Side-chain swaps in a minibinder against a Shewanella DUF413 domain-containing protein

The binder covered a mixed surface on its target, a DUF413 domain-containing protein from Shewanella. A helical face bearing phenylalanine, leucine and lysine side chains was bordered by two loops, which offered acidic side chains and exposed backbone. The binder was a helical miniprotein of 84 residues.

Target sequence: MSNLKFRLSASHFYDDANFPRGFNRCGEFTRVQAELLTLYGLNMRALAAGMLLAENEEEQHFINVVNGIEAANTLIEFTWLKYMSLVTTPKRFFSLSGERNLSKQPALMPSSEY

Starting binder sequence: MSESSGGESAEVERARELYEPVYREAIRILREKGDEEAESFVRFMYQEFLQYVSKKYEENGSIDEEDVEEIVERNLEIIKEMLQ

Modelled complex:
């Protein structure tokens, strides 16, 4: 039985420009989240951009979440939202002894000023 | 428009007060375990929760408490897996 209806991407997703040491070595993703980005990230990006149509309710919910219509409620959805927040917000990085953060990345709770 | 959000509605504040302790406890446990990535992620989940609740209040003038409860329950299932 398939527990995850989100389609596996045809190839691995990488973002060497923003994560030159990979998703698992940037300090922002757990091992499971880094794996999700690698295995599903091309389809996440294509669905989010409207370049791929949803084939099931899980993928449609992902699109709705990315568009701000529904709340995130799966690890895939939160992982993509976090990925997007990191690549679109280059300031407010957390860098204590921080060789794991080659790009500047925001602290997750600083939006309290909003 | 420069509408100030320094004061949140009573409904948004109530949701925050009711559920913030849940996320804070998870963050405390993950911090004690030294799992910085999971801690950072739960902090991100909490921010997404607050933004969603505030957005829905702005759109609808009210908050659907059953919807909010369901969102938190689903978030807790994800967090529970991280605490293992």
């Amino acid at each position: 039985m398939s527990n995850l209806k989100f389609r596996l991407s045809a190839s691995h997703f990488y973002d060497d420009a923003n994560f030159p040491r990979g998703f698992n070595r940037c300090g922002e993703f757990t091992r499971v989240q880094a794996e999700l980005l690698t295995l599903y990230g091309l389809n996440m990006r294509a669905l989010a951009a409207g370049m791929l149509l949803a084939e099931n309710e899980e993928e449609q919910h992902f699109i709705n979440v990315v568009n701000g219509i529904e709340a995130a409620n799966t690890l895939i959805e939160f992982t993509w939202l976090k990925y997007m927040s990191l690549v679109t917000t280059p300031k407010r990085f957390f860098s204590l002894s921080g060789e794991r953060n080659l790009s500047k990345q925001p602290a997750l709770m600083p939006s309290s000023e909003y | 428009m420069s509408e100030s959000s320094g004061g949140e509605s009573a409904e948004v504040e109530r949701a925050r007060e009711l559920y913030e302790p849940v996320y804070r406890e998870a963050i405390r446990i993950l911090r004690e375990k030294g799992d910085e990535e999971a801690e950072s992620f739960v902090r991100f989940m909490y921010q997404e929760f607050l933004q969603y609740v505030s957005k829905k209040y702005e759109e609808n003038g009210s908050i659907d408490e059953e919807d909010v409860e369901e969102i938190v329950e689903r978030n807790l299932e994800i967090i529970k897996e991280m605490l293992q």

Nothing was measured at the bench: every structure and every outcome was a computed prediction.

At the start, the binder's second helix supplied most of the contacts. Its Glu37 and Ser40 met the target loop running from Gly27 to Thr30, while its Phe41, Phe44, Met45 and Glu48 gathered around target Phe78. Further along, its Tyr52, Lys55 and Lys56 reached the target loop at Gly68 to Ala71. The binder's third helix added Ile71, Arg74, Asn75 and Ile78. Each mutant was made from the best binder so far, called the baseline, and compared with it.

In silico, the affinity of the p.Glu48Gln mutant improved over the starting design. Glutamine rested against target Phe78, as glutamate had. Nearby, binder Phe41 left target Leu75 and picked up Thr79 and Lys82. A neutral amide may have been easier to accommodate beside an aromatic ring than a carboxylate, though the shift at Phe41 could also have contributed. This mutant became the baseline.

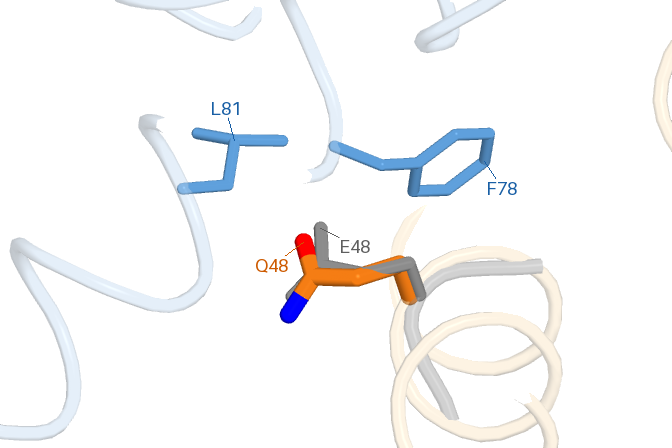
The p.Glu48Gln swap, with the old side chain in gray, the new one in orange, and target Phe78 and Leu81 in blue. In every panel, a dashed line is a polar contact in that particular model; a bond that most other predictions lack is treated as absent in the text.

Given p.Met45Lys, the model expected sharply diminished binding. Methionine had leaned on target Phe78 from the second helix, and with lysine the binder could not be placed reliably. Both side chains are long and flexible, so the likely trouble was a charge in a greasy spot. Met45 stayed.

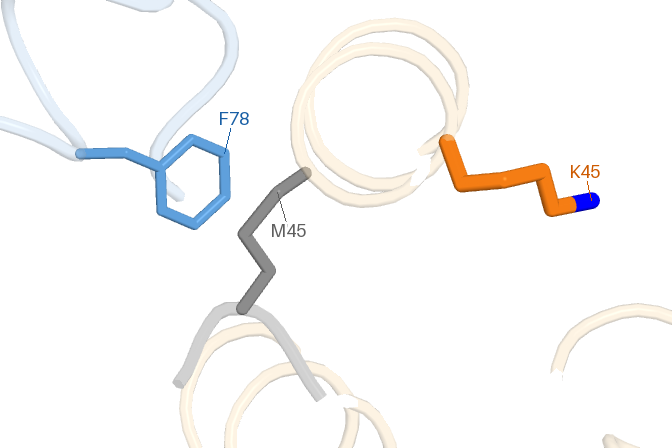
The p.Met45Lys mutant laid onto the baseline pose, with target Phe78.

Basically, p.Phe44Tyr pushed predicted binding steeply downward. Tyrosine touched target Leu81 and Lys82, as phenylalanine did in this baseline, but binder Ser40 lost its hydrogen bond to target Glu28. The added hydroxyl may have been poorly accommodated against the target helix, although the contacts hardly explained so large a drop. The swap was discarded.

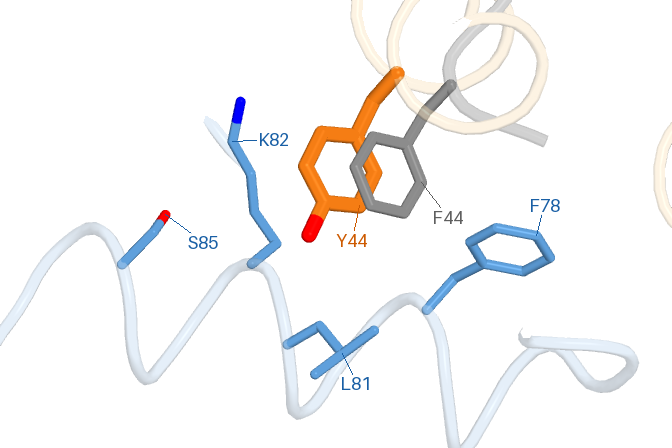
The p.Phe44Tyr swap with target Phe78, Leu81, Lys82 and Ser85.

I called p.Tyr52Leu a predicted loser for binding the target. Toward the end of the second helix, tyrosine had spanned target Glu70 and Ala71, whereas leucine reached only Ala71. The broad ring probably covered this loop better than a shorter, branched side chain could. Tyr52 was kept.

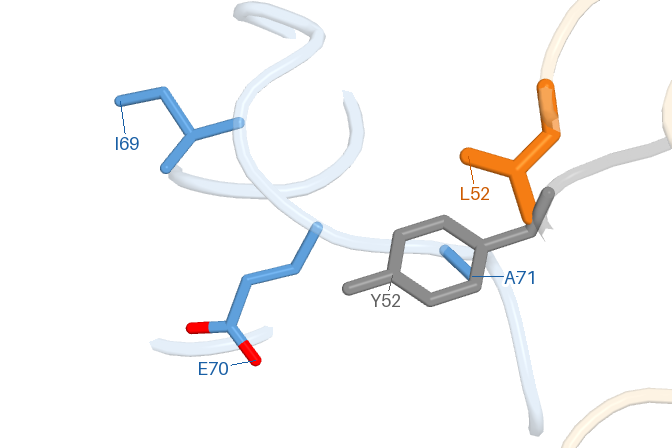
The p.Tyr52Leu swap with target Ile69, Glu70 and Ala71.

Set against the baseline, the p.Phe44Asp mutant was judged far worse in modelled binding. The ring that had lain against target Leu81 and Lys82 was gone, and no dependable arrangement of the complex emerged. Aspartate can pair with lysine, but any such attraction apparently could not replace the lost nonpolar surface. The baseline stood.

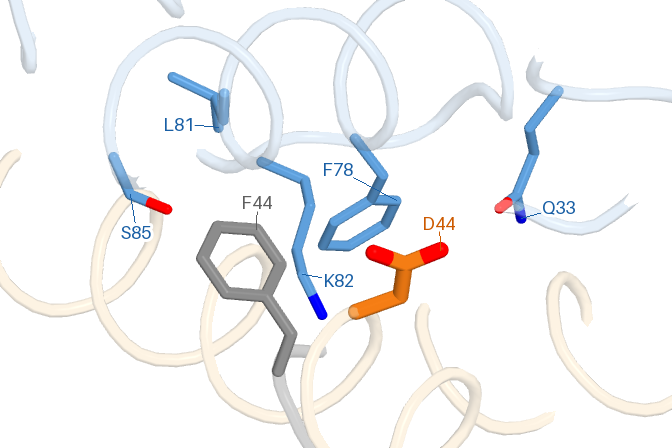
The p.Phe44Asp mutant laid onto the baseline pose, with target Gln33, Phe78, Leu81, Lys82 and Ser85.

The computed affinity of p.Phe41Leu rose above that of the baseline. Phenylalanine had contacted target Phe29, Gln33, Phe78, Thr79 and Lys82, while leucine settled against Gln33 and Leu75. Binder Phe44 regained target Phe78, and binder Ser40 gave up its hydrogen bond to target Glu28. The smaller hydrophobic residue may have let the helix seat Phe44 better, which would make fit more important here than reach. This mutant, carrying both Gln48 and Leu41, became the baseline.

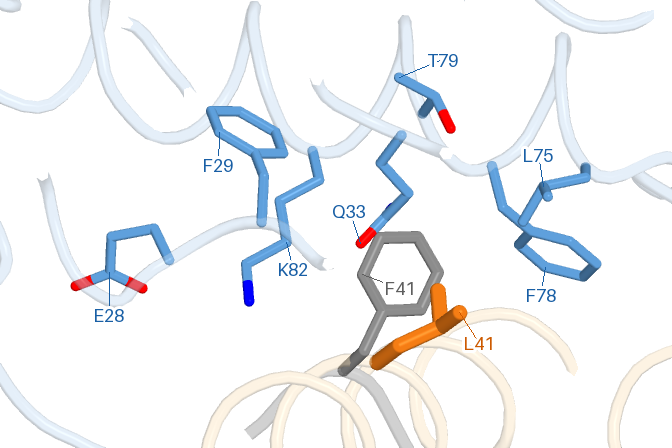
The p.Phe41Leu swap with target Glu28, Phe29, Gln33, Leu75, Phe78, Thr79 and Lys82.

With p.Ala38Thr, binding was expected to be essentially unaltered. Alanine, on the second helix, only grazed target Thr30, and threonine did no more. Its extra hydroxyl and methyl groups found no new partner, and the swap was not carried forward.

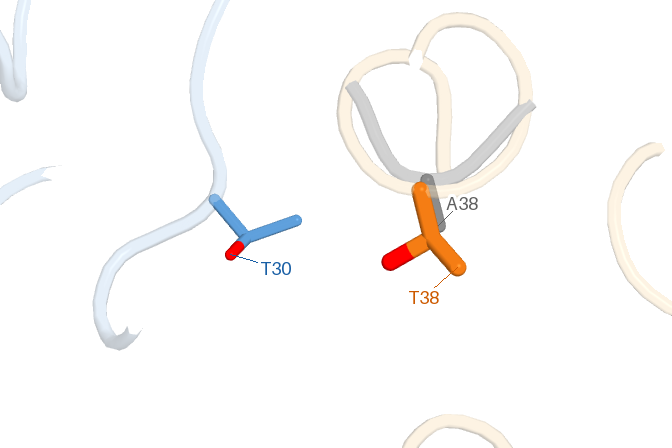
The p.Ala38Thr swap with target Thr30.

In short, p.Phe44Leu drove modelled binding far down. Phenylalanine had bridged target Phe78, Leu81 and Lys82, and with leucine the binder's placement became uncertain. Being hydrophobic seemed insufficient at this position, which probably needed the size and flat face of the ring. Phe44 stayed.

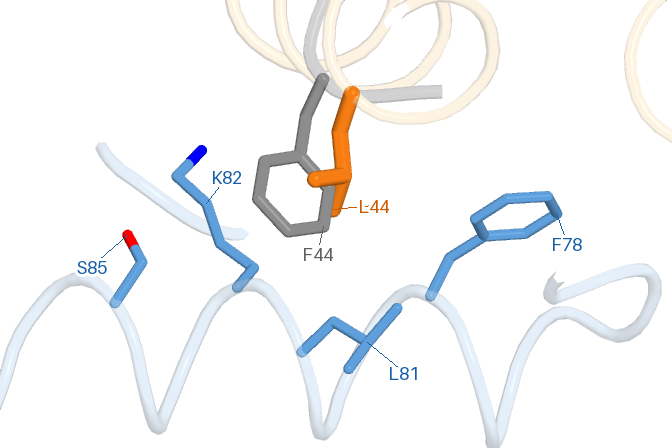
The p.Phe44Leu swap with target Phe78, Leu81, Lys82 and Ser85.

I counted p.Ile63Val as neutral for predicted binding. The position lay in a binder loop, and neither residue kept up a contact with the target, so trimming one carbon presumably left the interface alone. The baseline was unchanged.

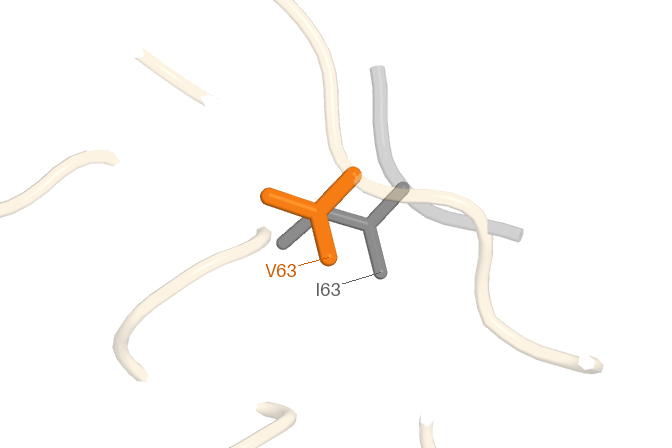
The p.Ile63Val swap, with no target residue near enough to draw.

When p.Asp67Tyr was compared with the baseline, its computed binding was judged equivalent. Aspartate, on the third helix, had no lasting target contact. Tyrosine formed hydrogen bonds to target Glu70 and the backbone of Ala71, but binder Lys56 lost its bond to the backbone of target Ile69. Gains and losses along the same loop may have cancelled, and the swap was not adopted.

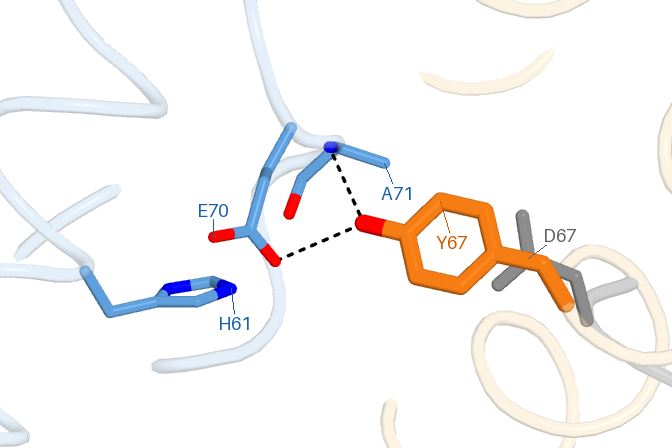
The p.Asp67Tyr swap with target His61, Glu70 and Ala71.

In silico, the affinity of p.Arg43Phe was on par with the baseline. Although next in sequence to binder Phe44, neither residue engaged the target steadily. Consecutive side chains point about a hundred degrees apart around a helix, which probably kept the new ring off the binding face. Arg43 remained.

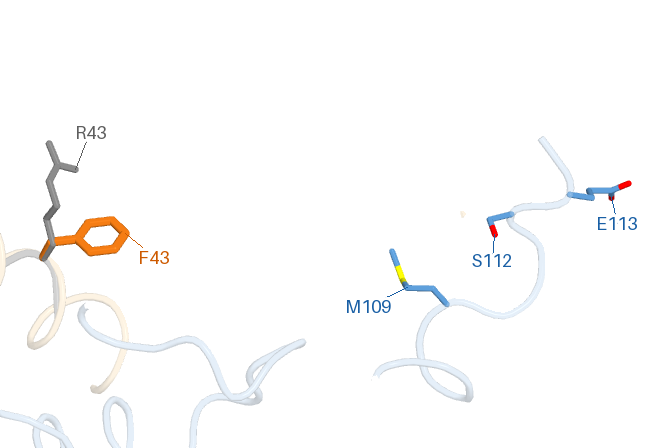
The p.Arg43Phe swap with target Met109, Ser112 and Glu113.

Given p.Ile78Leu, the model anticipated much the same binding. From the third helix, isoleucine had touched target Thr74, Leu75 and Phe78. Leucine let go of Thr74 but held the others, apparently an adequate substitute on this nonpolar patch. The baseline kept isoleucine.

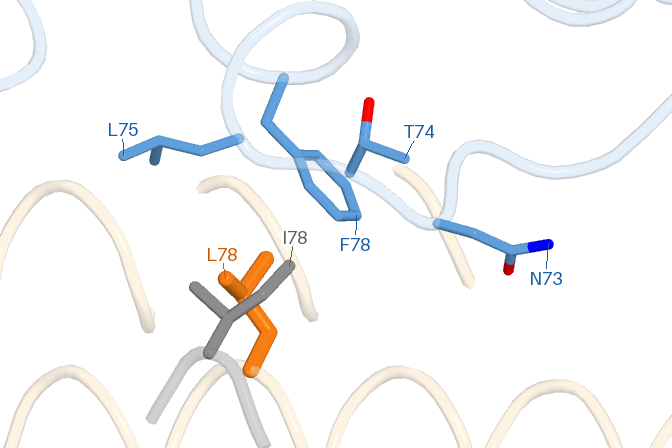
The p.Ile78Leu swap with target Asn73, Thr74, Leu75 and Phe78.

Put simply, p.Glu37Phe sent predicted binding sharply downward. Both side chains lay against target Gly27, Phe29 and Thr30, so the contacts did not explain the result. Possibly a flexible, charged residue suited this loop better than a rigid, oily ring. The swap was dropped.

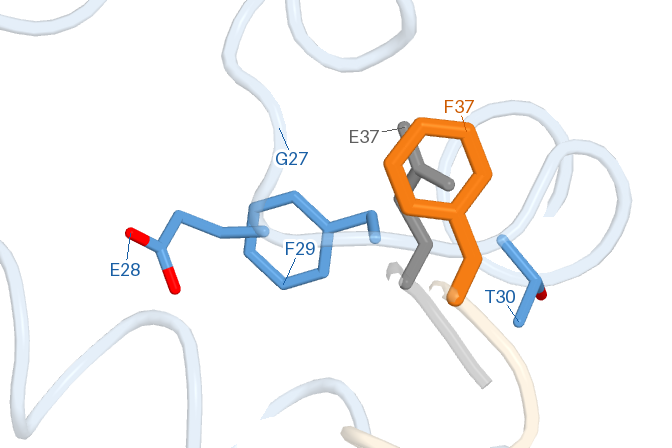
The p.Glu37Phe swap with target Gly27, Glu28, Phe29 and Thr30.

I rated p.Glu39Ser neutral for modelled binding. Neither residue at this second-helix position held a persistent contact with the target, which probably explained why losing both length and charge mattered so little. Glu39 was retained.

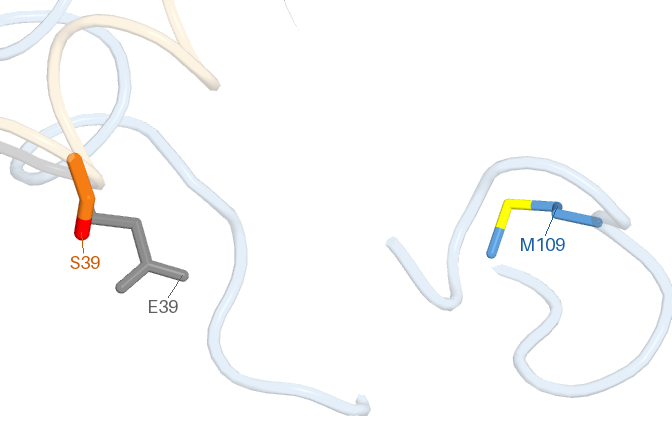
The p.Glu39Ser swap with target Met109.

The p.Arg74His mutant was weighed against the baseline, and its predicted binding came out about equal. Arginine, on the third helix, had rested on target Asn73. Histidine preserved that contact and added a hydrogen bond to the same residue. Such a bond often just replaces one to water, which may be why it brought no clear benefit. Arg74 stayed.

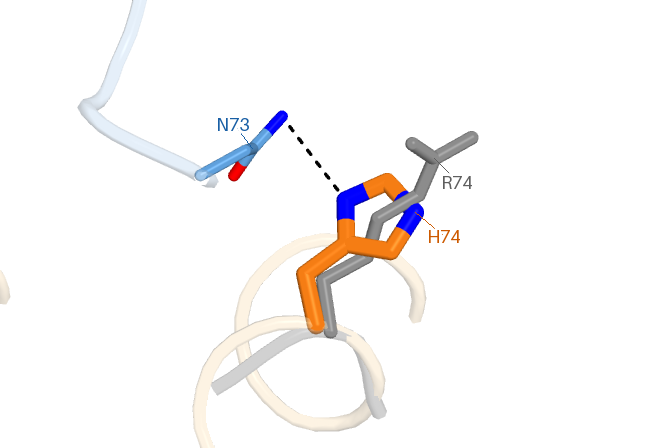
The p.Arg74His swap with target Asn73.

The computed affinity of p.Ile78Val was level with the baseline. Valine still touched target Thr74 but fell short of Leu75 and Phe78, while binder Asn75 gained a hydrogen bond to the backbone of target Ala72. That bond may have compensated, or, as the leucine mutant also suggested, exact aliphatic shape mattered little here. The swap was not kept.

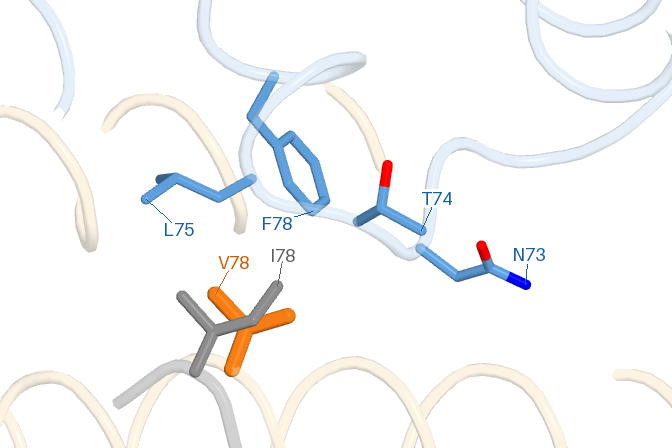
The p.Ile78Val swap with target Asn73, Thr74, Leu75 and Phe78.

For p.Phe44Gly, the model expected greatly diminished binding. Glycine left no side chain to meet target Phe78, Leu81 and Lys82, and the binder found no convincing position. Besides removing that packing, glycine may have loosened the second helix. The baseline stood.

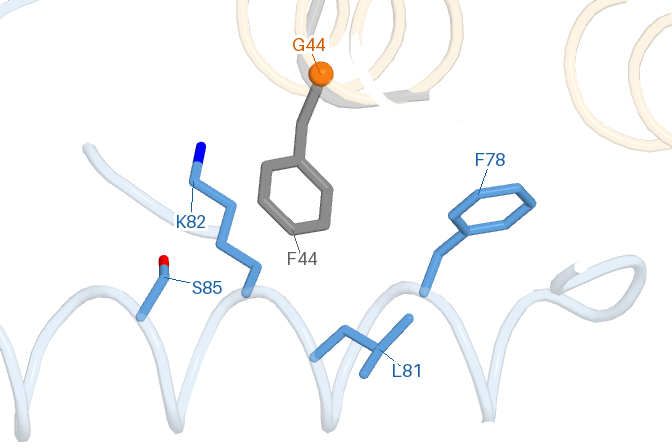
The p.Phe44Gly mutant laid onto the baseline pose, with target Phe78, Leu81, Lys82 and Ser85.

Basically, p.Met45Trp pulled predicted binding a long way down. Methionine had fitted against target Phe78, whereas the tryptophan complex could not be modelled with confidence. The rigid indole was probably too bulky. Taken with the lysine mutant, this suggested a need for something both slender and nonpolar, and Met45 was kept.

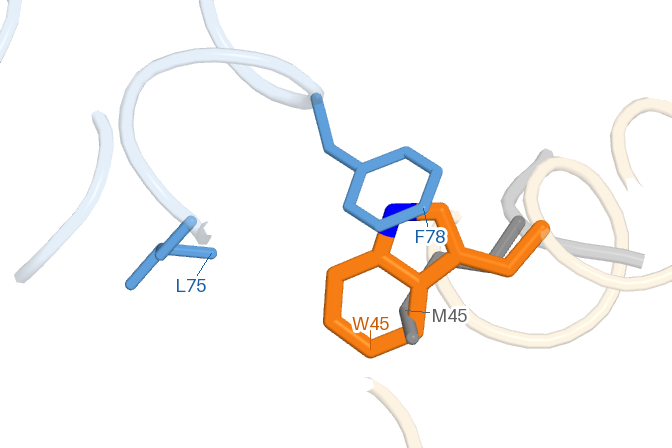
The p.Met45Trp mutant laid onto the baseline pose, with target Leu75 and Phe78.

I called p.Tyr23Leu neutral for expected binding. The position belonged to the binder's first helix, and neither tyrosine nor leucine made consistent contact with the target, so the interface presumably had little use for the ring. The swap was left out.

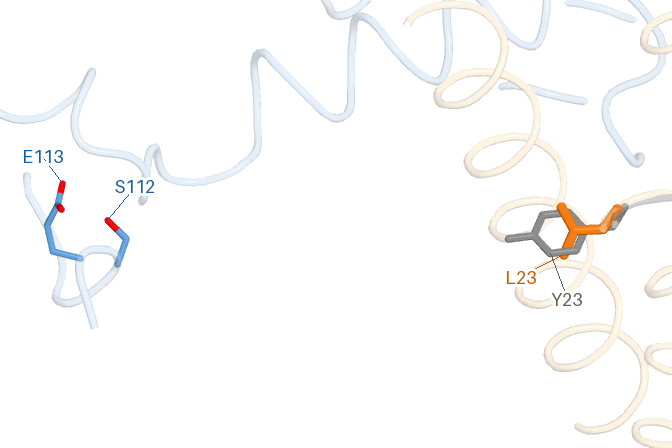
The p.Tyr23Leu swap with target Ser112 and Glu113.

The best design overall carried p.Glu48Gln and p.Phe41Leu. Its predicted binding was far better than that of the starting design, and its interface was modelled with confidence.

Final binder sequence: MSESSGGESAEVERARELYEPVYREAIRILREKGDEEAESLVRFMYQQFLQYVSKKYEENGSIDEEDVEEIVERNLEIIKEMLQ

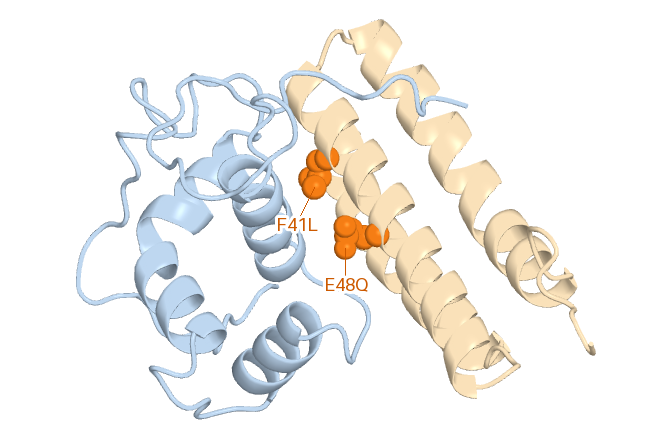
The whole final complex, with the target in pale blue, the binder in pale orange, and the changed side chains, Leu41 and Gln48, as orange spheres.

For this target, the predictions favored a binder helix presenting well-fitted, uncharged side chains around target Phe78. Binder position 44 needed phenylalanine, lying across target Phe78, Leu81 and Lys82, since tyrosine, leucine, aspartate and glycine all fared far worse. Position 45 favored slim, nonpolar methionine. Leucine was preferred to phenylalanine at position 41, against target Gln33 and Leu75, and neutral glutamine to glutamate at position 48.

At the flanking loops, the predictions favored glutamate over phenylalanine at binder position 37 and tyrosine over leucine at position 52. Binder Ser40 hydrogen-bonded to target Lys82, and binder Lys55 and Lys56 to the target backbone, but these positions were never swapped. The third helix was more forgiving, accepting leucine or valine at position 78, although new hydrogen bonds from positions 67 and 74 brought no clear predicted gain, nor did swaps away from the interface. What the predictions argued against was charge or excess bulk beside target Phe78, an oily ring at binder position 37, and giving up the binder's Phe44 or Tyr52.